Side-chain changes in a nanobody designed against a glyoxalase-like protein

The target was a glyoxalase-like domain-containing protein from Actinomycetes, possibly represented here by a single domain.

Target sequence: MHKSRIGGIFIDHPATSFEASRAFWAAAMGRTGEQDCDPYFSLGTFSGQIVIELQRLEDDTGPRVHLDVDTDDVDAEADRLETLGARRLRSCDAGRYWQMVDPGGLVFCVIPPHTTDFDEQATRWD

Starting nanobody sequence: DVQLQESGGGLVQAGGSLRLSCAASGSTSFSYPTGWWRQAPGKEREFVARIGRRRKITLADSVKGRFTISIDSAENTLALQMNRLKPEDTAVYYCFAFGQNDYWGQGTQVTVSS

Backbone model:
Amino acid sequence: MHKSRIGGIFIDHPATSFEASRAFWAAAMGRTGEQDCDPYFSLGTFSGQIVIELQRLEDDTGPRVHLDVDTDDVDAEADRLETLGARRLRSCDAGRYWQMVDPGGLVFCVIPPHTTDFDEQATRWD
Amino acid sequence: DVQLQESGGGLVQAGGSLRLSCAASGSTSFSYPTGWWRQAPGKEREFVARIGRRRKITLADSVKGRFTISIDSAENTLALQMNRLKPEDTAVYYCFAFGQNDYWGQGTQVTVSS
Repeated sequence: MHKSRIGGIFIDHPATSFEASRAFWAAAMGRTGEQDCDPYFSLGTFSGQIVIELQRLEDDTGPRVHLDVDTDDVDAEADRLETLGARRLRSCDAGRYWQMVDPGGLVFCVIPPHTTDFDEQATRWD
Repeated sequence: DVQLQESGGGLVQAGGSLRLSCAASGSTSFSYPTGWWRQAPGKEREFVARIGRRRKITLADSVKGRFTISIDSAENTLALQMNRLKPEDTAVYYCFAFGQNDYWGQGTQVTVSS
């Protein structure tokens, strides 16, 4: 029916701590990194094509870590995750992806796939 | 590993257009971010355009409204459409893709004559 996998790990910081965190995690992981697009800075891929990025938050609600669930059908995956106890928070980027929360309150995203290994690594859901 | 090969450079008169292409070797799709840098003689390499992981496009201010970046999924190629070219756009243009390593092409020369 559709497929999904964990595609990214994001380290989220408000603007006041973003640059210090970016420098710390780049050094901690031994990576120079590269600007992805604003507000994301990429530390590259790990364990295959899973990305680790930093995200500068526009508000002061962080810091936090969030996961991206990559999927070929964001609505079907969001529906599946709701049957498991997640809840939708916000439709993002003109409906292109969902921000969601797990049963314990941890925010995560359900988003289209970004890597060539998606079909190989993803779990298929019927 | 990814190998990148640019094509489409050449000589063009000011006001003209060129389309650059960058092919990734093998069956591998581009890793994000991917895009273009350029280097004029005697200057440092400068950013031109990027497609990020969330498919957001970023263009350098000097090329906004004139250049368009895209990925052609059918041919697995990154493209840069350059319109209304100026002599200041003269440079070697490099494509890049960022993953476990920084991957760069060998470069293609663009020369814009007055």

The site lay mainly on strands, including Glu34 to Cys37, Ser42 to Thr45, Val51, Asp68 and Asp70, with adjoining loops carrying Arg31, Asp38 and Pro112 to His114. Both chains are numbered sequentially, without an antibody numbering scheme. All structures and binding effects described here were computed, not measured. Each variant was made from, and compared with, the working design, meaning the best one up to that point.

1. T58Q altered CDR2 of the starting nanobody, which had no reliable placement from which to read Thr58's contacts. The change was predicted to strengthen binding and was kept. Gln58 only grazed the target's Asp36, Cys37 and Asp38, too little to explain the gain fully.

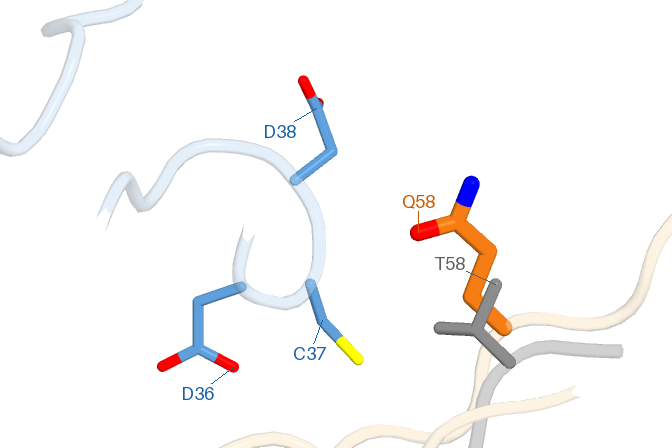
T58Q beside target Asp36, Cys37 and Asp38, with the old side chain gray, the new one orange and target residues blue. These views use one predicted model apiece and draw its polar contacts as dashes; the text goes by what most predictions agree on, which may be fewer bonds.

2. R53Y and K56R were made together in CDR2. Arg53 had formed salt bridges with target Asp68 and Asp70 and packed on Phe10, Val51 and His114, while Lys56 lay against Cys37. The predicted effect was positive, and both were retained. Tyr53 gave up the salt bridges but kept the packing and extended it to the target's Glu53; Arg56 added a hydrogen bond to the Asp38 backbone. An aromatic ring plausibly suited this partly nonpolar patch, although neither change was isolated.

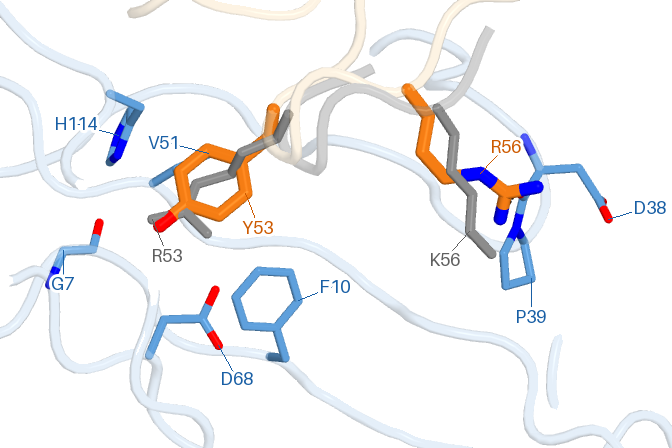
R53Y and K56R with target Phe10, Asp38, Val51, Asp68 and His114.

3. Y32R in CDR1 was paired with Q58L. Tyr32 had lightly touched target Ser42 and His114, and Gln58 the Asp36 to Asp38 stretch. The pair was predicted to weaken binding greatly and was discarded. No dependable pose remained, so the new charge and the lost amide could not be assessed separately.

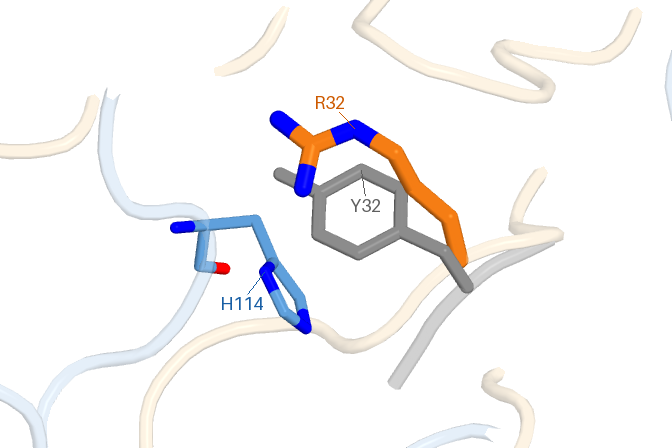
Y32R near target His114, overlaid on the earlier design's pose.

4. G99Q added a side chain in CDR3, where Gly99 made a backbone-to-backbone hydrogen bond with target Thr45. It was predicted to be harmless but brought no advantage, and was not adopted. The bond persisted, as might be expected of a main-chain contact, and binder Gln100 came to rest on target Arg31.

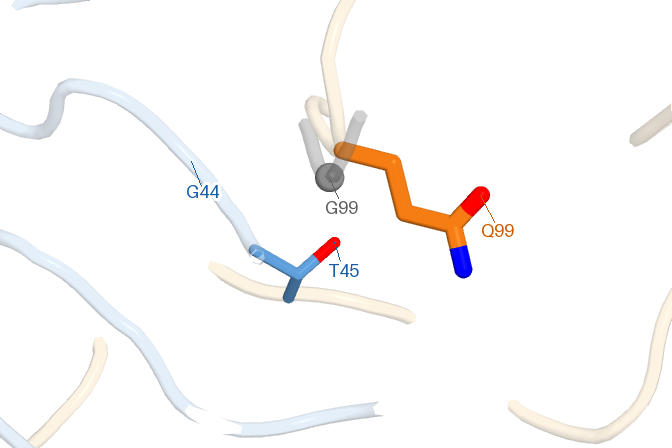
G99Q beside target Gly44 and Thr45.

5. S31D, R54E and I57D introduced acidic side chains. Ser31 and Ile57 had merely brushed target Thr45 and Cys37, respectively, whereas Arg54 formed a salt bridge with Asp68, hydrogen-bonded to His66 and Tyr97, and packed on Tyr40 and Ile111. The predicted effect was strongly negative, and the set was rejected. Glu54 hydrogen-bonded to Tyr40 but lost the salt bridge, Asp31 made no lasting contact, and Asp57 stayed peripheral. Extra negative charge probably suited this acidic site poorly.

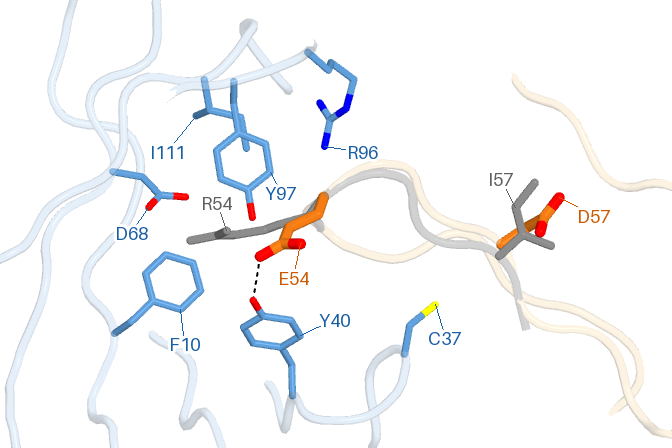
R54E and I57D with target Cys37, Tyr40, Asp68, Tyr97 and Ile111.

6. T28Y, G52M and Q58V replaced residues with only glancing contacts: Thr28 with target Gln49, and Gly52 and Gln58 around Asp36 and Cys37. This variant was predicted to bind much more weakly and was dropped. It could not be placed with confidence. Methionine may have crowded the space beside Asp36, but the other changes could also have been responsible.

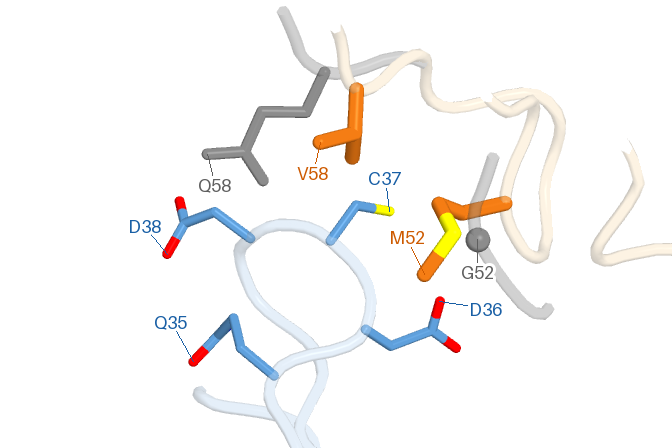
G52M and Q58V along target Gln35 to Asp38.

7. R54E was next combined with S29N and F96M. Arg54 was paired with target Asp68, Ser29 packed on Thr116, and the binder's Phe96 lay on Glu34. The combination was predicted to be very harmful and was set aside. Asn29 and Met96 preserved their packing, while Glu54 put a negative charge close to Asp68. Exchanging attraction for repulsion was the likeliest cause.

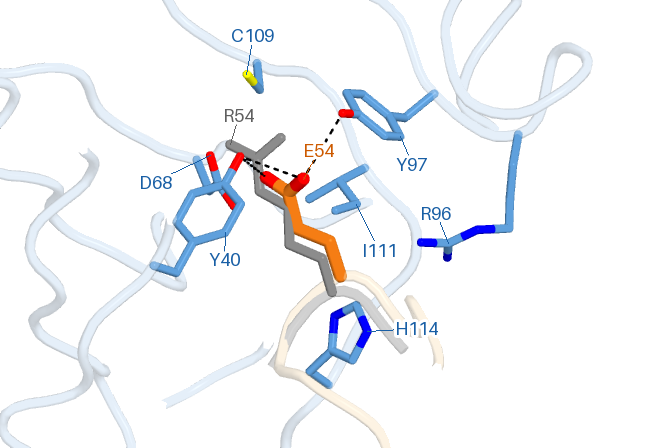
R54E among target Tyr40, Asp68, Tyr97, Ile111 and His114.

8. S29T, R50Y and Q58H formed the next variant. Ser29 had rested on target Thr116 and Gln58 had skimmed Asp36 to Asp38; Arg50 packed along Gln35 to Cys37 and hydrogen-bonded to the Gln35 backbone. Binding was predicted to weaken sharply, so none was kept. The model offered no trustworthy pose. Removing a long, positive hydrogen-bond donor from this acidic strand was one plausible cause.

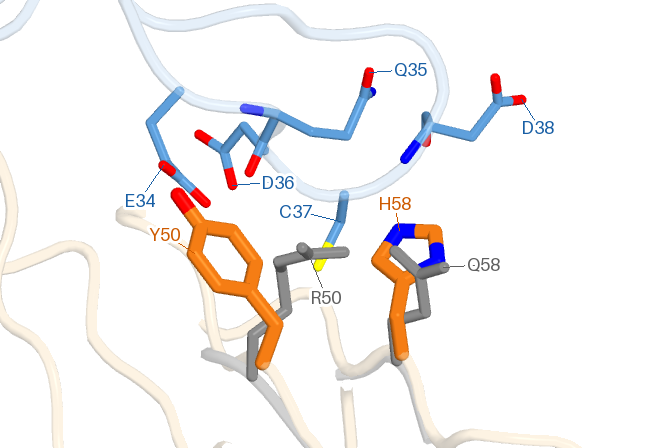
R50Y and Q58H beside target Glu34 to Asp38, overlaid on the earlier design's pose.

9. R56T shortened a residue that packed on target Cys37 and hydrogen-bonded to the Asp38 backbone. The predicted effect was neutral, and the working design kept arginine. Thr56 still reached Cys37 but lost the hydrogen bond, while binder Arg54 and Arg55 rearranged their contacts. Neither that bond nor a positive charge at position 56 appeared essential.

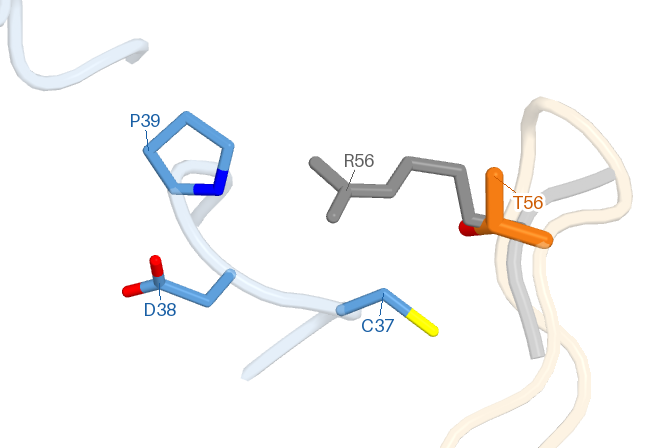
R56T beside target Cys37, Asp38 and Pro39.

10. R50I, R56E and G99A were applied together. Arg50 and Arg56 had hydrogen-bonded to the target backbone at Gln35 and Asp38, respectively, and Gly99 at Thr45. The predicted effect was large and negative, and the variant was abandoned. Ala99 kept its bond, but Ile50 lost contact with Gln35 and Glu56 brought a like charge near Asp36. The loop probably became a poorer electrostatic match for the strand.

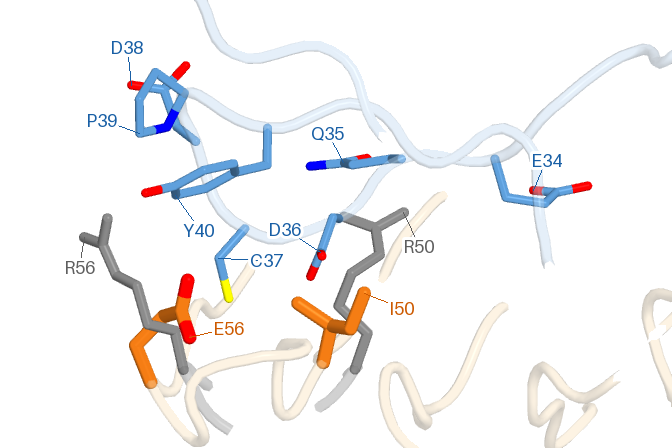
R50I and R56E along target Glu34 to Tyr40.

11. P33I and G52N were combined with G99Q. Pro33 had packed on target Glu34 and Asp36, Gly52 had just reached Asp36 and Cys37, and Gly99 was bonded to the Thr45 backbone. The variant was predicted to bind more tightly and became the working design. Ile33 and Asn52 both packed on Asp36, Asn52 also hydrogen-bonded to it, and Gln99 kept the backbone bond. Binder Tyr32 gained contacts with Ser42 and Gly44, although binder Tyr53 left Phe10. Because G99Q alone had been neutral, the benefit probably came from the other changes around Asp36.

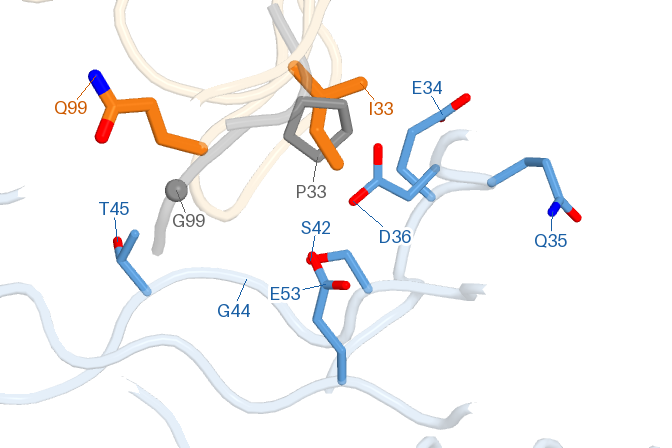
P33I and G99Q with target Glu34, Asp36, Ser42, Gly44 and Thr45.

12. I57V accompanied F98H. Ile57 had scarcely reached target Cys37, while Phe98 covered Gly33, Glu34 and Gly44. The pair was predicted to weaken binding and was not retained. Val57 remained marginal; His98 gained a hydrogen bond to Ser42 but no longer packed on the glycines. Glycines leave backbone exposed, and the larger, nonpolar ring probably covered it better.

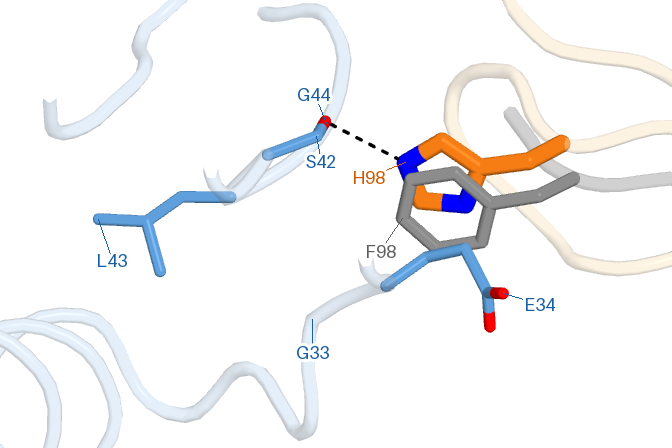
F98H among target Gly33, Glu34, Ser42 and Gly44.

13. Y32L, I57T and D102S spanned all three CDRs. Tyr32 had hydrogen-bonded to target Ser42 and Glu53 and packed on Ser42, Gly44, Thr45 and Val51; Ile57 grazed Cys37; and Asp102 sat near the similarly charged Glu34. The set was predicted to be helpful and was carried forward. Leu32 kept the packing on Gly44, Thr45 and Val51 without the hydrogen bonds, Thr57 remained peripheral, and Ser102 hydrogen-bonded to Glu34. Relief of charge repulsion was a reasonable explanation, though it was not tested alone.

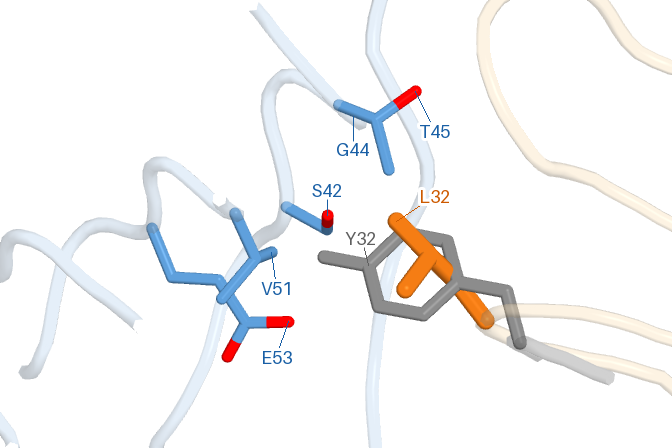
Y32L with target Ser42, Gly44, Thr45, Val51 and Glu53.

14. F30G and S31F shifted an aromatic ring one place along CDR1, where neither original residue had a persistent target contact. The predicted effect was positive, and both changes entered the working design. Gly30 only brushed target Thr45, Phe31 made no stable contact, and binder Gln100 lost a hydrogen bond to Thr45. The contacts did not explain the gain.

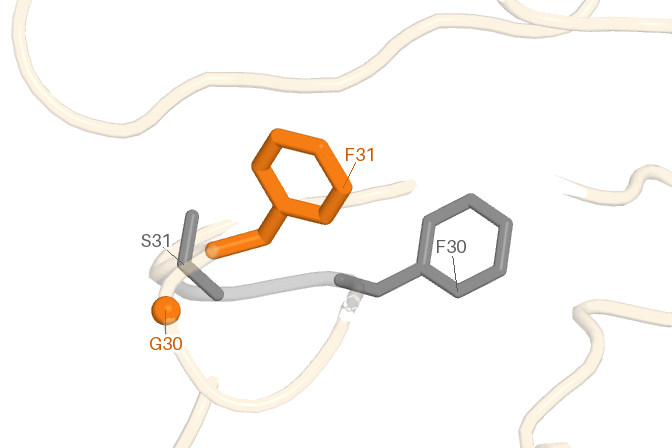
F30G and S31F, with the old binder overlaid on the new pose and no target residue close enough to draw.

15. I33Y enlarged a residue that packed on target Glu34 and Asp36. This single change was predicted to be very harmful and was rejected. Tyr33 hydrogen-bonded to the target's Asp36, Ser42 and Glu53, yet binder Tyr53 lost its packing on Val51 and Gln99 its backbone bond with Thr45. The bulky ring apparently gained its own bonds at the expense of the wider fit.

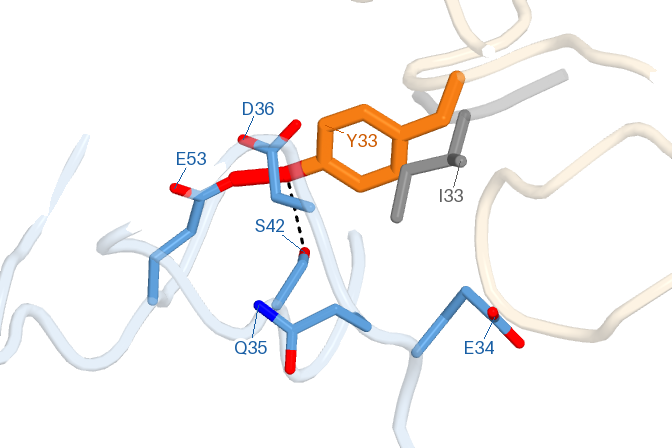
I33Y among target Glu34, Asp36, Ser42 and Glu53.

16. R50S and F98M replaced Arg50, which lay along target Gln35 to Cys37, and Phe98, which covered Gly33, Glu34, Ser42 and Gly44. The variant was predicted to bind far more weakly and was discarded. Its placement became uncertain. Serine was probably too short to replace arginine, and methionine lacked a flat face, but their contributions could not be separated.

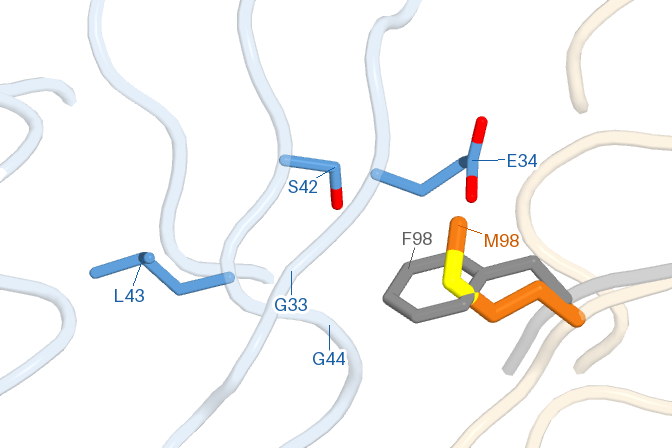
F98M near target Gly33, Glu34, Ser42 and Gly44, overlaid on the earlier design's pose.

17. Y53S, R54S and R56K were made in CDR2. Tyr53 had packed on target Val51 and His114, Arg54 formed salt bridges with Asp68 and Asp70, and Arg56 lay on Cys37. The changes were predicted to weaken binding severely and were not kept. The serines retained only a backbone hydrogen bond or a light touch at His114. Lys56 paired with target Asp93 but also approached the target's positive Arg96. Lost packing and charge pairing at positions 53 and 54 probably dominated.

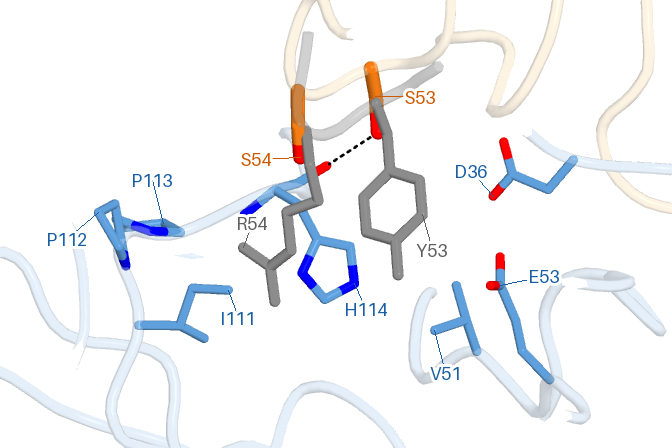
R54S and Y53S with target Val51, Ile111, Pro112 and His114.

18. N52Y replaced the asparagine that hydrogen-bonded to target Asp36 and packed on Asp36 and Cys37. The predicted effect was strongly negative, and Asn52 stayed. Tyr52 kept the packing without the hydrogen bond, and binder Arg50 lost its contacts with Gln35 and Asp36. The space seemed too small for a ring unless a neighbor gave way.

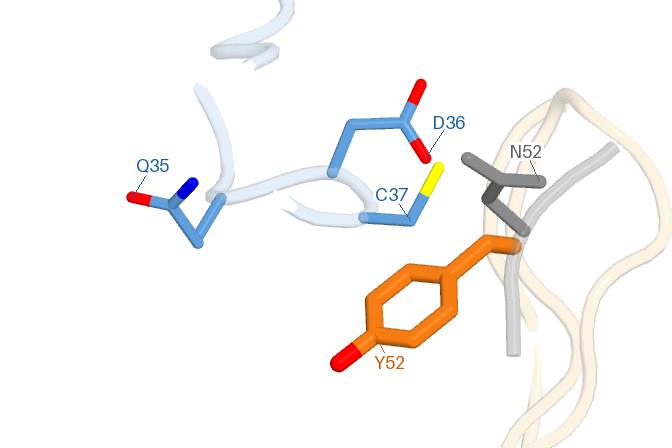
N52Y beside target Gln35, Asp36 and Cys37.

The best design was variant 14, carrying F30G, S31F, Y32L, P33I, G52N, R53Y, K56R, I57T, T58Q, G99Q and D102S. It had a confidently modelled interface and was predicted to bind far more tightly than the starting nanobody.

Final nanobody sequence: DVQLQESGGGLVQAGGSLRLSCAASGSTSGFLITGWWRQAPGKEREFVARINYRRRTQLADSVKGRFTISIDSAENTLALQMNRLKPEDTAVYYCFAFQQNSYWGQGTQVTVSS

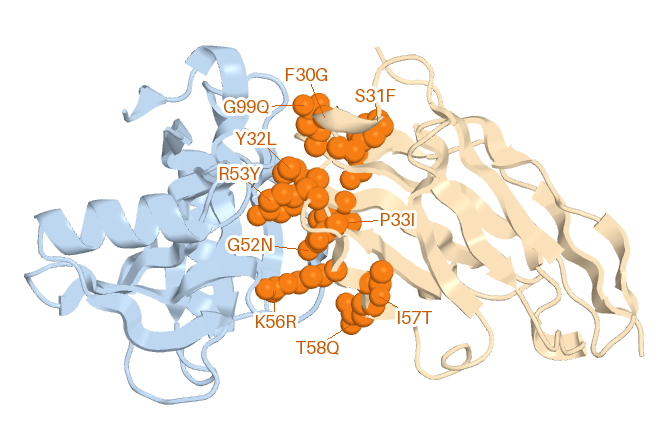
The final complex, with the target pale blue, the binder pale orange and side chains that differ from the start as orange spheres.

The predictions favored a CDR2 that complemented the target's acidic surface: Arg50 along Gln35 to Cys37, a compact hydrogen-bonding Asn52 at Asp36, and Arg54 against Asp68 and Asp70. Gln58, packed on Cys37 and bonded to the Asp38 backbone, was preferred to threonine. Every replacement of either arginine or of Gln58 fared badly, although always alongside other changes.

Around these polar contacts, the models favored aromatic rings at binder position 53, on Val51 and His114, and at position 98, over Gly33 and Gly44. Medium-sized aliphatic residues suited position 32, on Gly44, Thr45 and Val51, and position 33, on Glu34 and Asp36. Binder Phe96 and Gln100 added packing on target Glu34 and Arg31. Position 99 bonded through its backbone and accepted glycine or glutamine, while position 56 accepted arginine or threonine. The predictions argued against acidic residues facing the target's Glu34, Asp36 or Asp68, against tyrosine at binder positions 33 and 52, and against gaining hydrogen bonds at the cost of neighboring contacts.